A tyrosine on an exposed strand, flanked by other nonpolar side chains, marks the binding site on this target, the small subunit of molybdopterin converting factor from Streptosporangiales. A 93-residue minibinder lays its own strands across that surface. Every structure and binding effect described here comes from computation, and none from measurement.

Target sequence: MSARPVMLVTFVLPSTLRHWVGDTSEVRVFAVADHRDTQPTLGGALDTLRRTHPSLEQRLRDDYGRIRRHINMFVCGENARRIGGLDCVLPPGAEVYVLPALA

Starting binder: MKYKAVVEEFEKGGEERFAVLAQDDKGNEFFILFSKNSGAILKVMKLDESGGITFESYFVPKKVVKKLFKLAKKNYDDLVDYLVDYIEKVVKL

Predicted structure:
Amino acid sequence: MSARPVMLVTFVLPSTLRHWVGDTSEVRVFAVADHRDTQPTLGGALDTLRRTHPSLEQRLRDDYGRIRRHINMFVCGENARRIGGLDCVLPPGAEVYVLPALA
Amino acid sequence: MKYKAVVEEFEKGGEERFAVLAQDDKGNEFFILFSKNSGAILKVMKLDESGGITFESYFVPKKVVKKLFKLAKKNYDDLVDYLVDYIEKVVKL
């Protein structure tokens, strides 16, 4: 009862965030499910990102692990805030576009 | 300007793209992904009080693609107005 599901997730970054990741336009991480009977979530992907690219992740979530108010993440075209936020389940090969929130 | 909007530039797999996040005065939201290289709409999400509607760009007319490409080079405010108005028209048809 050891293996939790894992999924490859791509964060697609606007130009203003690329310097935190060596000027790359996208970052791929493995999202790990919380339990073996669940699927990976956006929160799981961001937890991996925090380990691999902490400076970038700090621009996306606050110290309490919440997505910052001025940031939207679109999971395959849907705003994560409307489909469960950090708990939203990721489809295989999910692409997450990071954008500023509307003013 | 008809919409509150954010336009951000991206690159995915070597293809230059931009995304438009827009909202009208009724609170309807639009997420639109556009290829700067081809001038194609890659993804649309419209979200209103009753739910979301999505489609892929494979059926977008060439004249619309050419117009979007021209506007993307000139003025993002005009691009957003034209693009969202086009999406509104297509969704209702």
């Amino acid at each position: 009862m050891s293996a939790r599901p894992v999924m490859l997730v791509t964060f697609v970054l606007p130009s203003t965030l690329r310097h935190w990741v060596g000027d790359t336009s996208e970052v791929r991480v493995f999202a790990v499910a919380d339990h073996r009977d669940t699927q990976p979530t956006l929160g799981g992907a961001l937890d991996t990102l925090r380990r691999t690219h902490p400076s970038l992740e700090q621009r996306l979530r606050d110290d309490y692990g919440r997505i910052r108010r001025h940031i939207n993440m679109f999971v395959c075209g849907e705003n994560a805030r409307r489909i469960g936020g950090l708990d939203c389940v990721l489809p295989p090969g999910a692409e997450v576009y990071v954008l500023p929130a509307l003013a | 300007m008809k919409y509150k909007a954010v336009v951000e530039e991206f690159e995915k797999g070597g293809e230059e793209r931009f995304a438009v996040l827009a909202q009208d005065d009724k609170g309807n939201e639009f997420f639109i992904l556009f290829s700067k290289n081809s001038g194609a709409i890659l993804k649309v999400m419209k979200l209103d009080e009753s739910g979301g509607i999505t489609f892929e760009s494979y059926f977008v007319p060439k004249k619309v693609v050419k117009k979007l490409f021209k506007l993307a080079k000139k003025n993002y405010d005009d691009l957003v107005d034209y693009l969202v108005d086009y999406i509104e028209k297509v969704v209702k048809l």

Each mutant is compared with the parent sequence, the best design up to that point. Mutated residues always belong to the binder, and the partners they touch belong to the target.

What happens on changing arginine 17 to lysine and glutamate 29 to aspartate? Arg17 hydrogen-bonds to the target's Tyr97, and Glu29 forms a salt bridge with Arg82.

Prediction: The mutant badly underperforms in silico. It cannot be placed reliably on the target, so no contacts explain the result, though both shorter side chains may struggle to reach their partners.

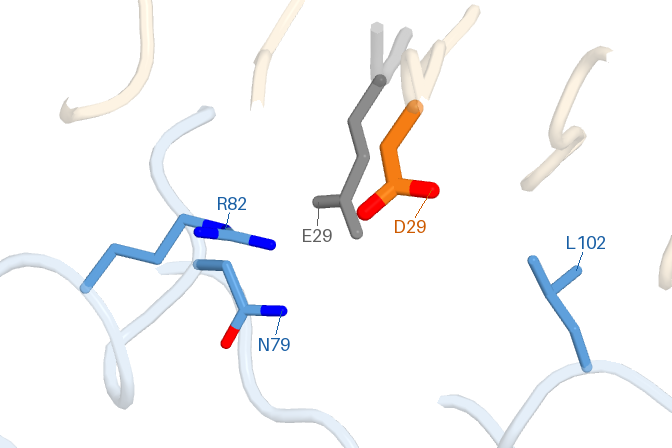
Glutamate 29 to aspartate, with the old side chain gray, the new one orange, and target residues Asn79, Arg82 and Leu102 blue. Only one of the repeated predictions is pictured each time, with dashes for its possible hydrogen bonds; the text goes by what most predictions agree on, which may be fewer bonds.

What about leucine 21 to histidine, where the binder's second strand rests against Phe74 and Leu102?

Prediction: Predicted binding is much stronger, and this mutant becomes the parent sequence. Histidine keeps both partners, while the binder's Glu29 gains a hydrogen bond to Asn79. A flat ring may suit Phe74 better than a branched chain does.

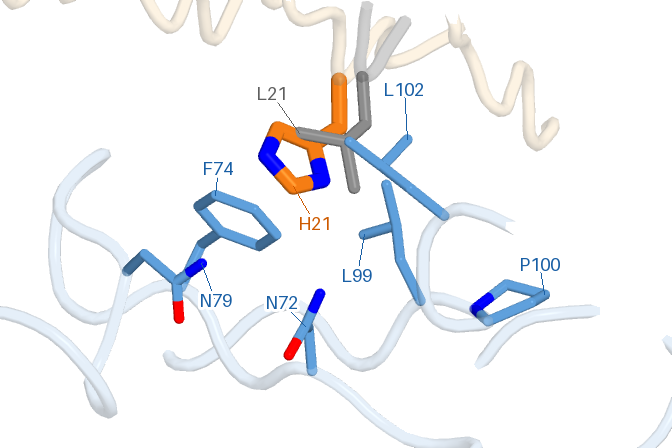
Leucine 21 to histidine, beside target Phe74 and Leu102.

How does phenylalanine 10 to tryptophan fare alongside glutamate 29 to aspartate? Phe10, on the first strand, covers Val12, Leu13, Pro14, Tyr97 and Leu99; Glu29 holds Asn79 and Arg82.

Prediction: The pair is expected to reduce affinity sharply. Tryptophan trades Leu13 and Pro14 for Ser25, and aspartate has no lasting partner. Excess bulk, lost reach or both could be responsible.

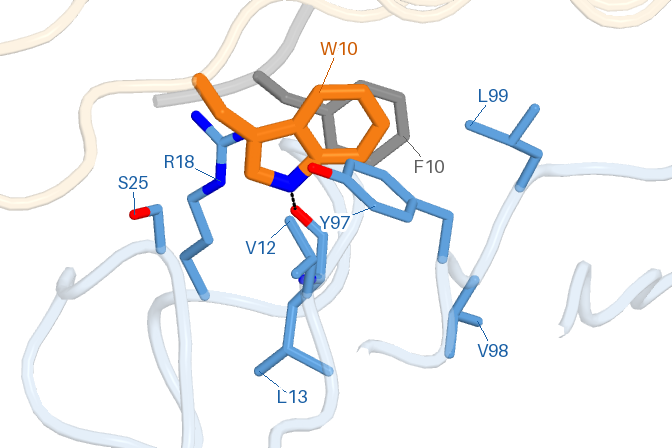
Phenylalanine 10 to tryptophan, among target Val12, Ser25, Tyr97 and Leu99.

His21 sits against Phe74 and Leu102. What follows from histidine 21 to tryptophan?

Prediction: Computed binding is about the same, so histidine stays. The larger ring also reaches Asn72, Leu99 and Ala101, but the binder's Glu8 leaves Leu99 and its Glu29 loosens from Asn79 and Arg82. Gains and losses may cancel.

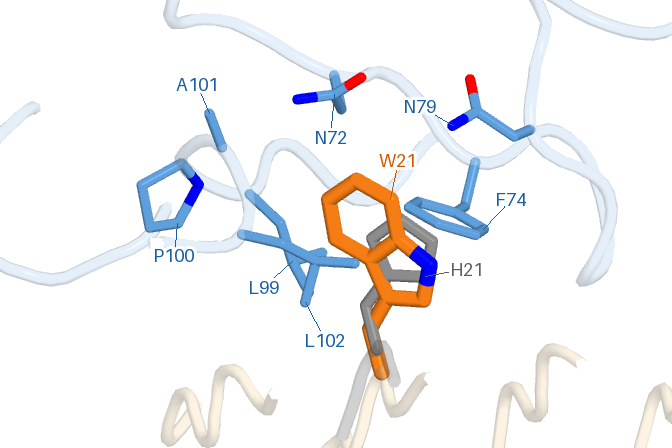
Histidine 21 to tryptophan, near target Asn72, Phe74, Ala101 and Leu102.

On the third strand, Phe31 touches Phe74, Gly77, Tyr97 and Leu99. What does phenylalanine 31 to leucine do?

Prediction: It is expected to hurt considerably. Leucine retains only Phe74 and Gly77, which suggests that spanning this patch takes the breadth of a ring.

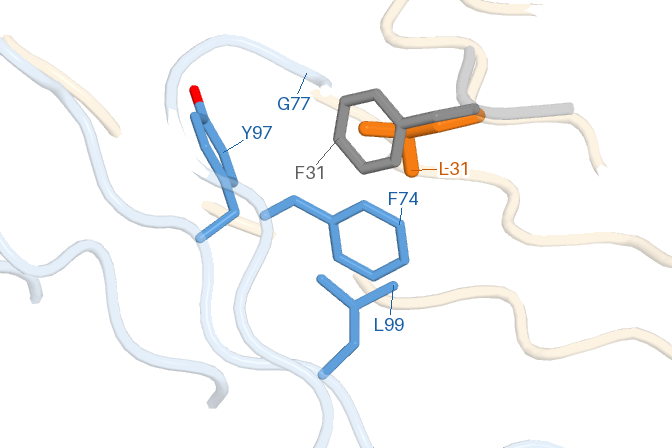
Phenylalanine 31 to leucine, facing target Phe74, Gly77, Tyr97 and Leu99.

What if glutamate 11 to aspartate accompanies glutamate 29 to aspartate? Glu11 makes a backbone hydrogen bond with Ser25, and Glu29 engages Asn79 and Arg82.

Prediction: Modelled binding is weaker. The backbone bond survives, whereas Asp29, though still touching Arg82, loses the salt bridge and the bond to Asn79. That points toward position 29, but neither mutation is tested alone.

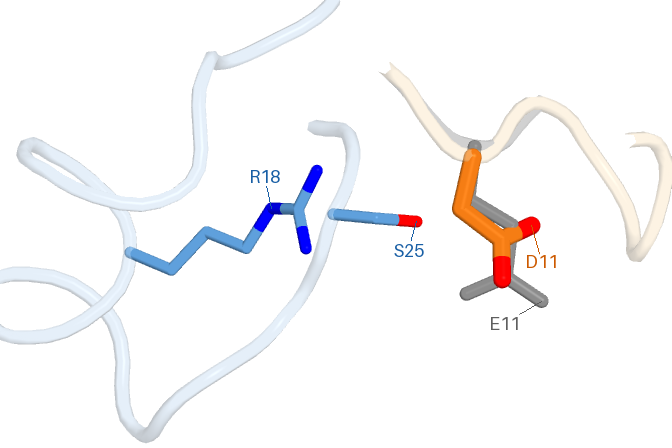
Glutamate 11 to aspartate, with target Arg18 and Ser25.

How does phenylalanine 31 to asparagine play out, given the ring's contacts with Phe74, Gly77, Tyr97 and Leu99?

Prediction: Expected affinity falls steeply. Asparagine touches Phe74 and bonds to the Gly77 backbone, but gives up Tyr97 and Leu99, and the binder's Glu29 and Lys43 lose hydrogen bonds. A small polar group seems a poor cover for this greasy surface.

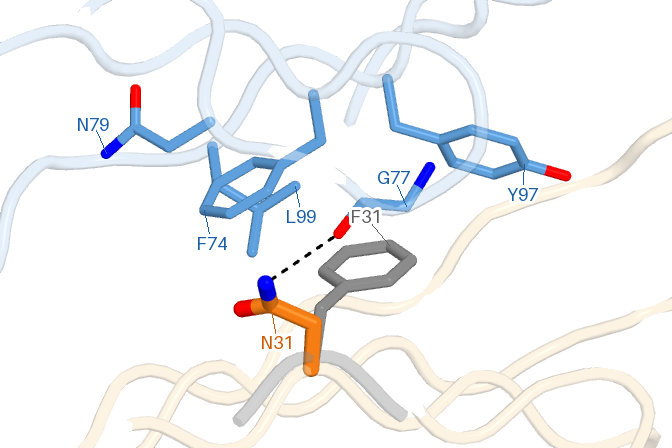
Phenylalanine 31 to asparagine, near target Phe74, Gly77 and Tyr97.

What comes of lysine 12 to arginine with arginine 17 to lysine? Lys12 lies against Thr10 and Val12 and pairs with Glu26 and Glu95; Arg17 bonds to Tyr97.

Prediction: This mutant underperforms by a wide margin in silico. The salt bridges and Tyr97 bond persist, but the Thr10 contact goes, as does the backbone bond from the binder's Gly13 to Glu26. Shape may matter here as well as charge.

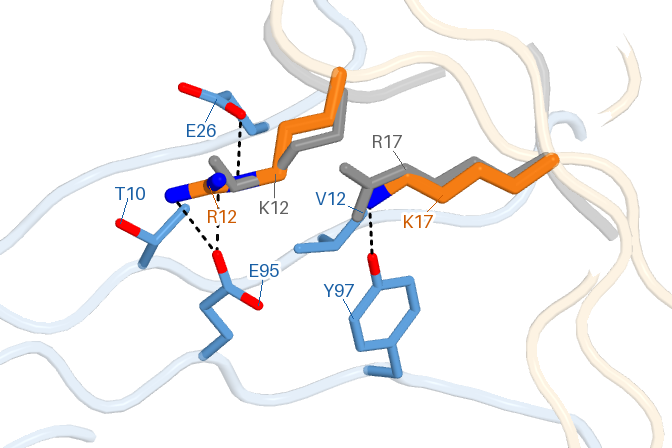
Lysine 12 to arginine and arginine 17 to lysine, with target Thr10, Glu26, Glu95 and Tyr97.

And phenylalanine 31 to methionine, again replacing the ring that meets Phe74, Gly77, Tyr97 and Leu99?

Prediction: The mutation is expected to reduce affinity. Methionine keeps Phe74 and Gly77 but misses Tyr97 and Leu99, probably the same shortcoming as with leucine and asparagine.

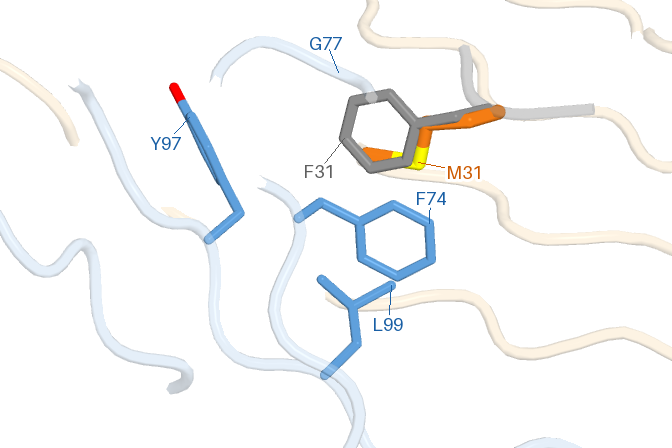
Phenylalanine 31 to methionine, opposite target Phe74, Gly77, Tyr97 and Leu99.

What is the effect of glutamate 8 to arginine plus phenylalanine 10 to aspartate? Glu8 lies along Pro14, Leu99 and Pro100, next to Phe10 in its patch around Val12 and Tyr97.

Prediction: Predicted binding is far weaker, and no dependable arrangement of the complex emerges. Burying aspartate among nonpolar residues is a plausible cost, although the charge reversal at position 8 may contribute.

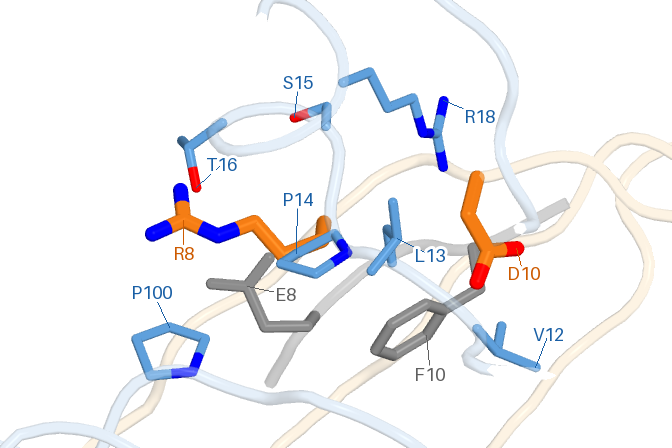
Glutamate 8 to arginine and phenylalanine 10 to aspartate, near target Val12, Pro14, Arg18 and Pro100.

How does histidine 21 to isoleucine compare, at the contact with Phe74 and Leu102?

Prediction: It is expected to hurt greatly. Isoleucine keeps both and adds Leu99, but the binder's Gln23, Glu29 and Phe31 lose Leu102, Asn79 and Leu99, respectively. With histidine and tryptophan ahead of leucine and isoleucine, this position appears to prefer an aromatic ring.

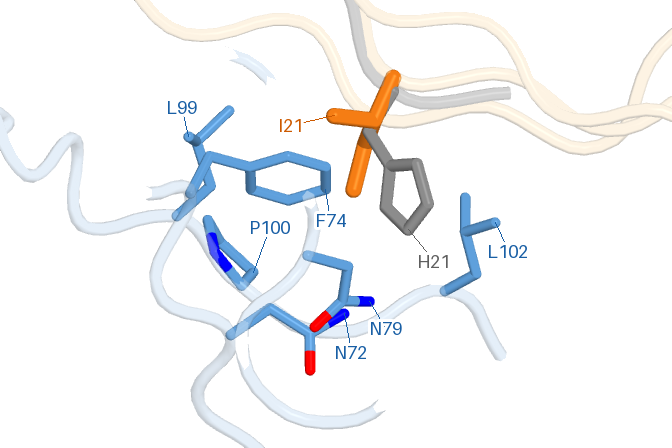
Histidine 21 to isoleucine, beside target Phe74, Leu99 and Leu102.

What about phenylalanine 10 to methionine with isoleucine 53 to tyrosine? Phe10 contacts Val12, Leu13, Pro14, Tyr97 and Leu99, while Ile53, on the fifth strand, has no regular partner.

Prediction: The mutant outperforms in silico, and both mutations enter the parent sequence. Methionine keeps all the ring's partners, and Tyr53 forms no lasting contact. The binder's Glu11, Arg17 and Lys43 settle against Ser25, Tyr97 and Cys76, though its Glu8 leaves Leu99. A flexible chain may ease the fit, but the credit cannot be assigned to either mutation.

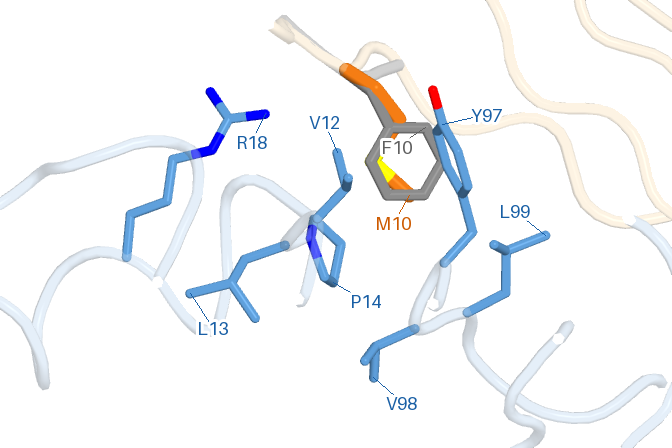
Phenylalanine 10 to methionine, among target Val12, Leu13, Pro14, Tyr97 and Leu99.

Leu33 touches Tyr97, and Leu47, on the fourth strand, leans on Arg82. What do leucine 33 to phenylalanine and leucine 47 to arginine bring?

Prediction: Computed binding is much weaker. Phe33 still meets Tyr97, and Arg47 gains a salt bridge to Glu78 but lies against the positive Arg82. Repulsion there, or crowding by the new ring, may outweigh the bridge.

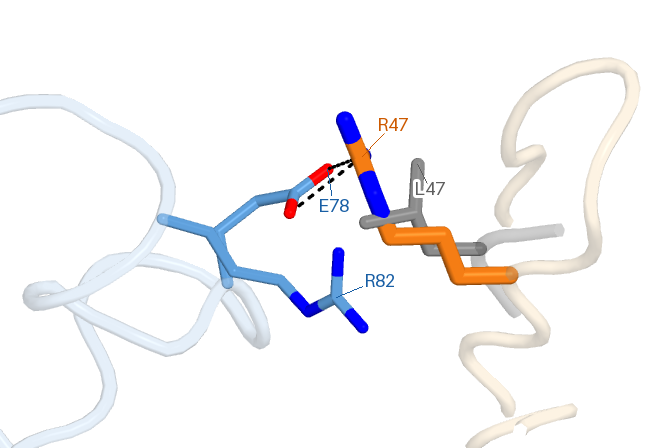
Leucine 47 to arginine, with target Glu78 and Arg82.

What results from valine 6 to leucine and leucine 47 to valine? Val6 rests on Pro100 and Leu102, and Leu47 on Arg82.

Prediction: Together they are expected to hurt. Val47 keeps Arg82, but Leu6 exchanges Leu102 for Leu99, which the binder's Met10 no longer touches. The longer chain perhaps displaces its neighbors.

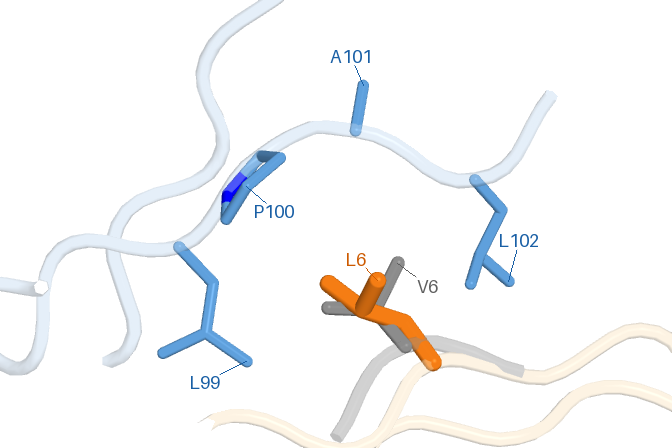
Valine 6 to leucine, along target Leu99, Pro100 and Leu102.

How about phenylalanine 31 to valine with lysine 43 to tryptophan? Phe31 stretches from Phe74 to Tyr97, and Lys43 touches Gly77 and bonds to the Cys76 backbone.

Prediction: A large loss of affinity is expected, and the binder's placement is too uncertain to read contacts. Valine probably covers too little, while tryptophan may be unable to reproduce lysine's hydrogen bond.

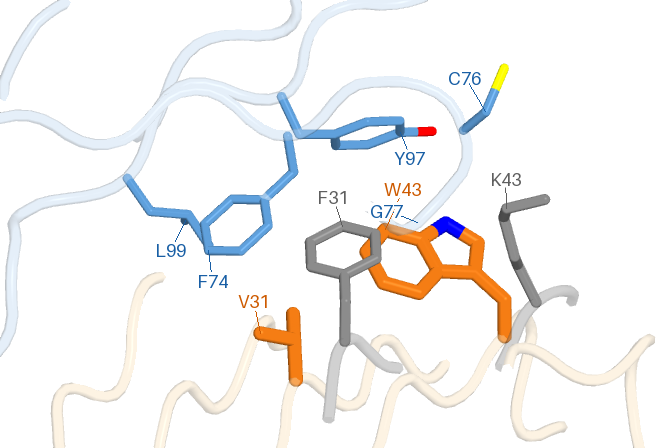
Phenylalanine 31 to valine and lysine 43 to tryptophan, near target Phe74, Cys76 and Gly77.

What happens with phenylalanine 55 to proline, on the fifth strand, and leucine 68 to methionine, in the first helix? Neither original residue consistently touches the target.

Prediction: The mutant underperforms in silico. Both positions stay out of the interface, and the binder's Arg17 packs less closely with Tyr97. The contacts explain little, but proline may distort the supporting strand.

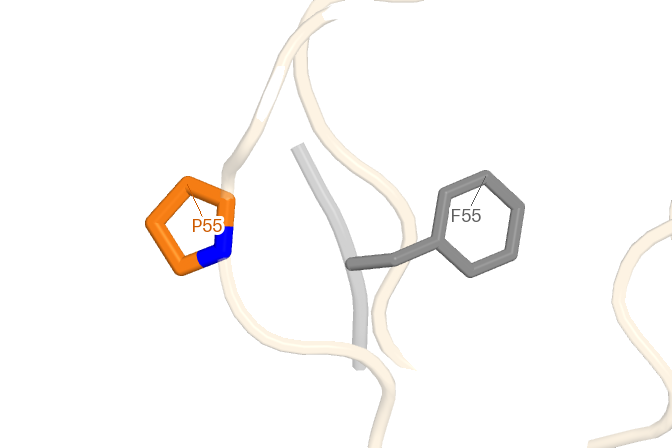
Phenylalanine 55 to proline, with the old binder overlaid on the new pose and no target residue near enough to draw.

Ala19 meets Leu99, and Leu47 meets Arg82. Where do alanine 19 to tyrosine and leucine 47 to alanine lead?

Prediction: Predicted binding weakens greatly. Ala47 still touches Arg82. Tyrosine adds Val12, Tyr97 and a bond to the Leu13 backbone, but the binder's Met10 loses Leu13 and Pro14, and its Glu8 shifts from Pro100 toward Ser15 and Leu99. The ring may compete for space that methionine already fills.

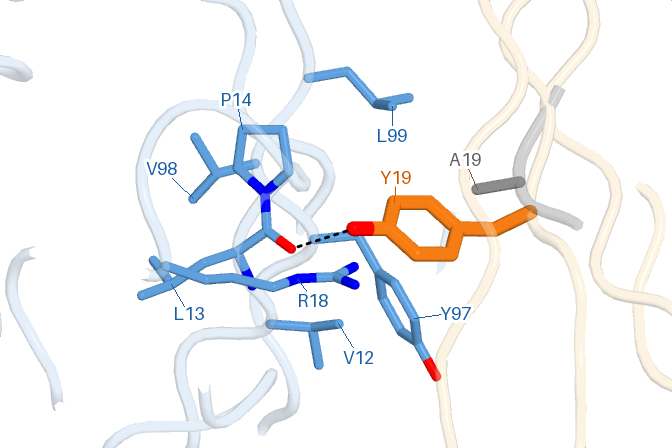
Alanine 19 to tyrosine, among target Val12, Leu13, Tyr97 and Leu99.

What does glutamate 8 to phenylalanine do where the first strand lies against Pro14 and Pro100?

Prediction: It is expected to reduce affinity substantially. The ring keeps both prolines and adds Leu99, yet the binder's Val6 loses Pro100 and its Glu29 loses Asn79. The added bulk may disturb how the binder sits.

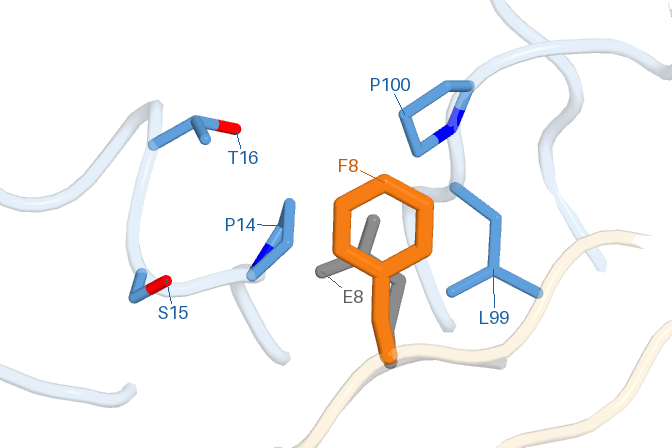
Glutamate 8 to phenylalanine, beside target Pro14, Leu99 and Pro100.

The best design overall carries leucine 21 to histidine, phenylalanine 10 to methionine and isoleucine 53 to tyrosine. It far outperforms the starting binder in silico, and its interface is modelled with confidence.

Final binder: MKYKAVVEEMEKGGEERFAVHAQDDKGNEFFILFSKNSGAILKVMKLDESGGYTFESYFVPKKVVKKLFKLAKKNYDDLVDYLVDYIEKVVKL

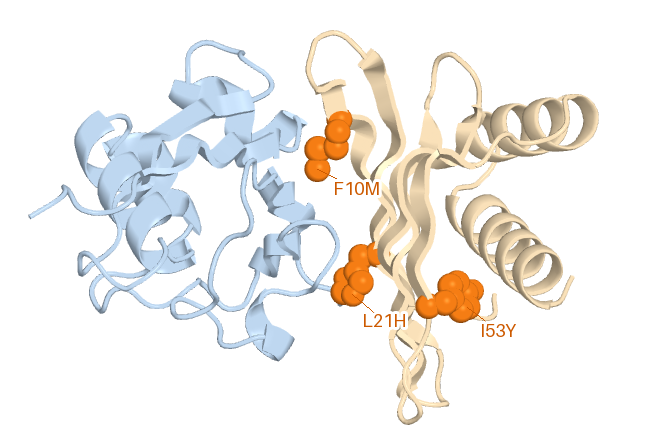
The whole final complex, with the target pale blue, the binder pale orange, and side chains that differ from the start as orange spheres.

What does this target want from a binder? The predictions favor closely fitted cover for its Phe74, Tyr97, Leu99 and Leu102. On the binder, that means phenylalanine at 31, an aromatic ring such as histidine at 21, and a nonpolar chain at 10, with methionine doing best in the company of Tyr53. Around this core they favor keeping the binder's Glu29 for Arg82 and Asn79, Arg17 for Tyr97, Lys12 for Glu95, and Lys43 for the Cys76 backbone, although that evidence comes from paired mutations.

They disfavor replacing the ring at 31 with a smaller or nonaromatic chain, branched aliphatic residues at 21, and phenylalanine at 8. Less certainly, they also argue against charge or extra bulk at 10, larger residues at 6 and 19, a shorter acid at 29, and a positive charge beside the target's Arg82. New contacts tend to bring no predicted benefit when they unseat existing ones.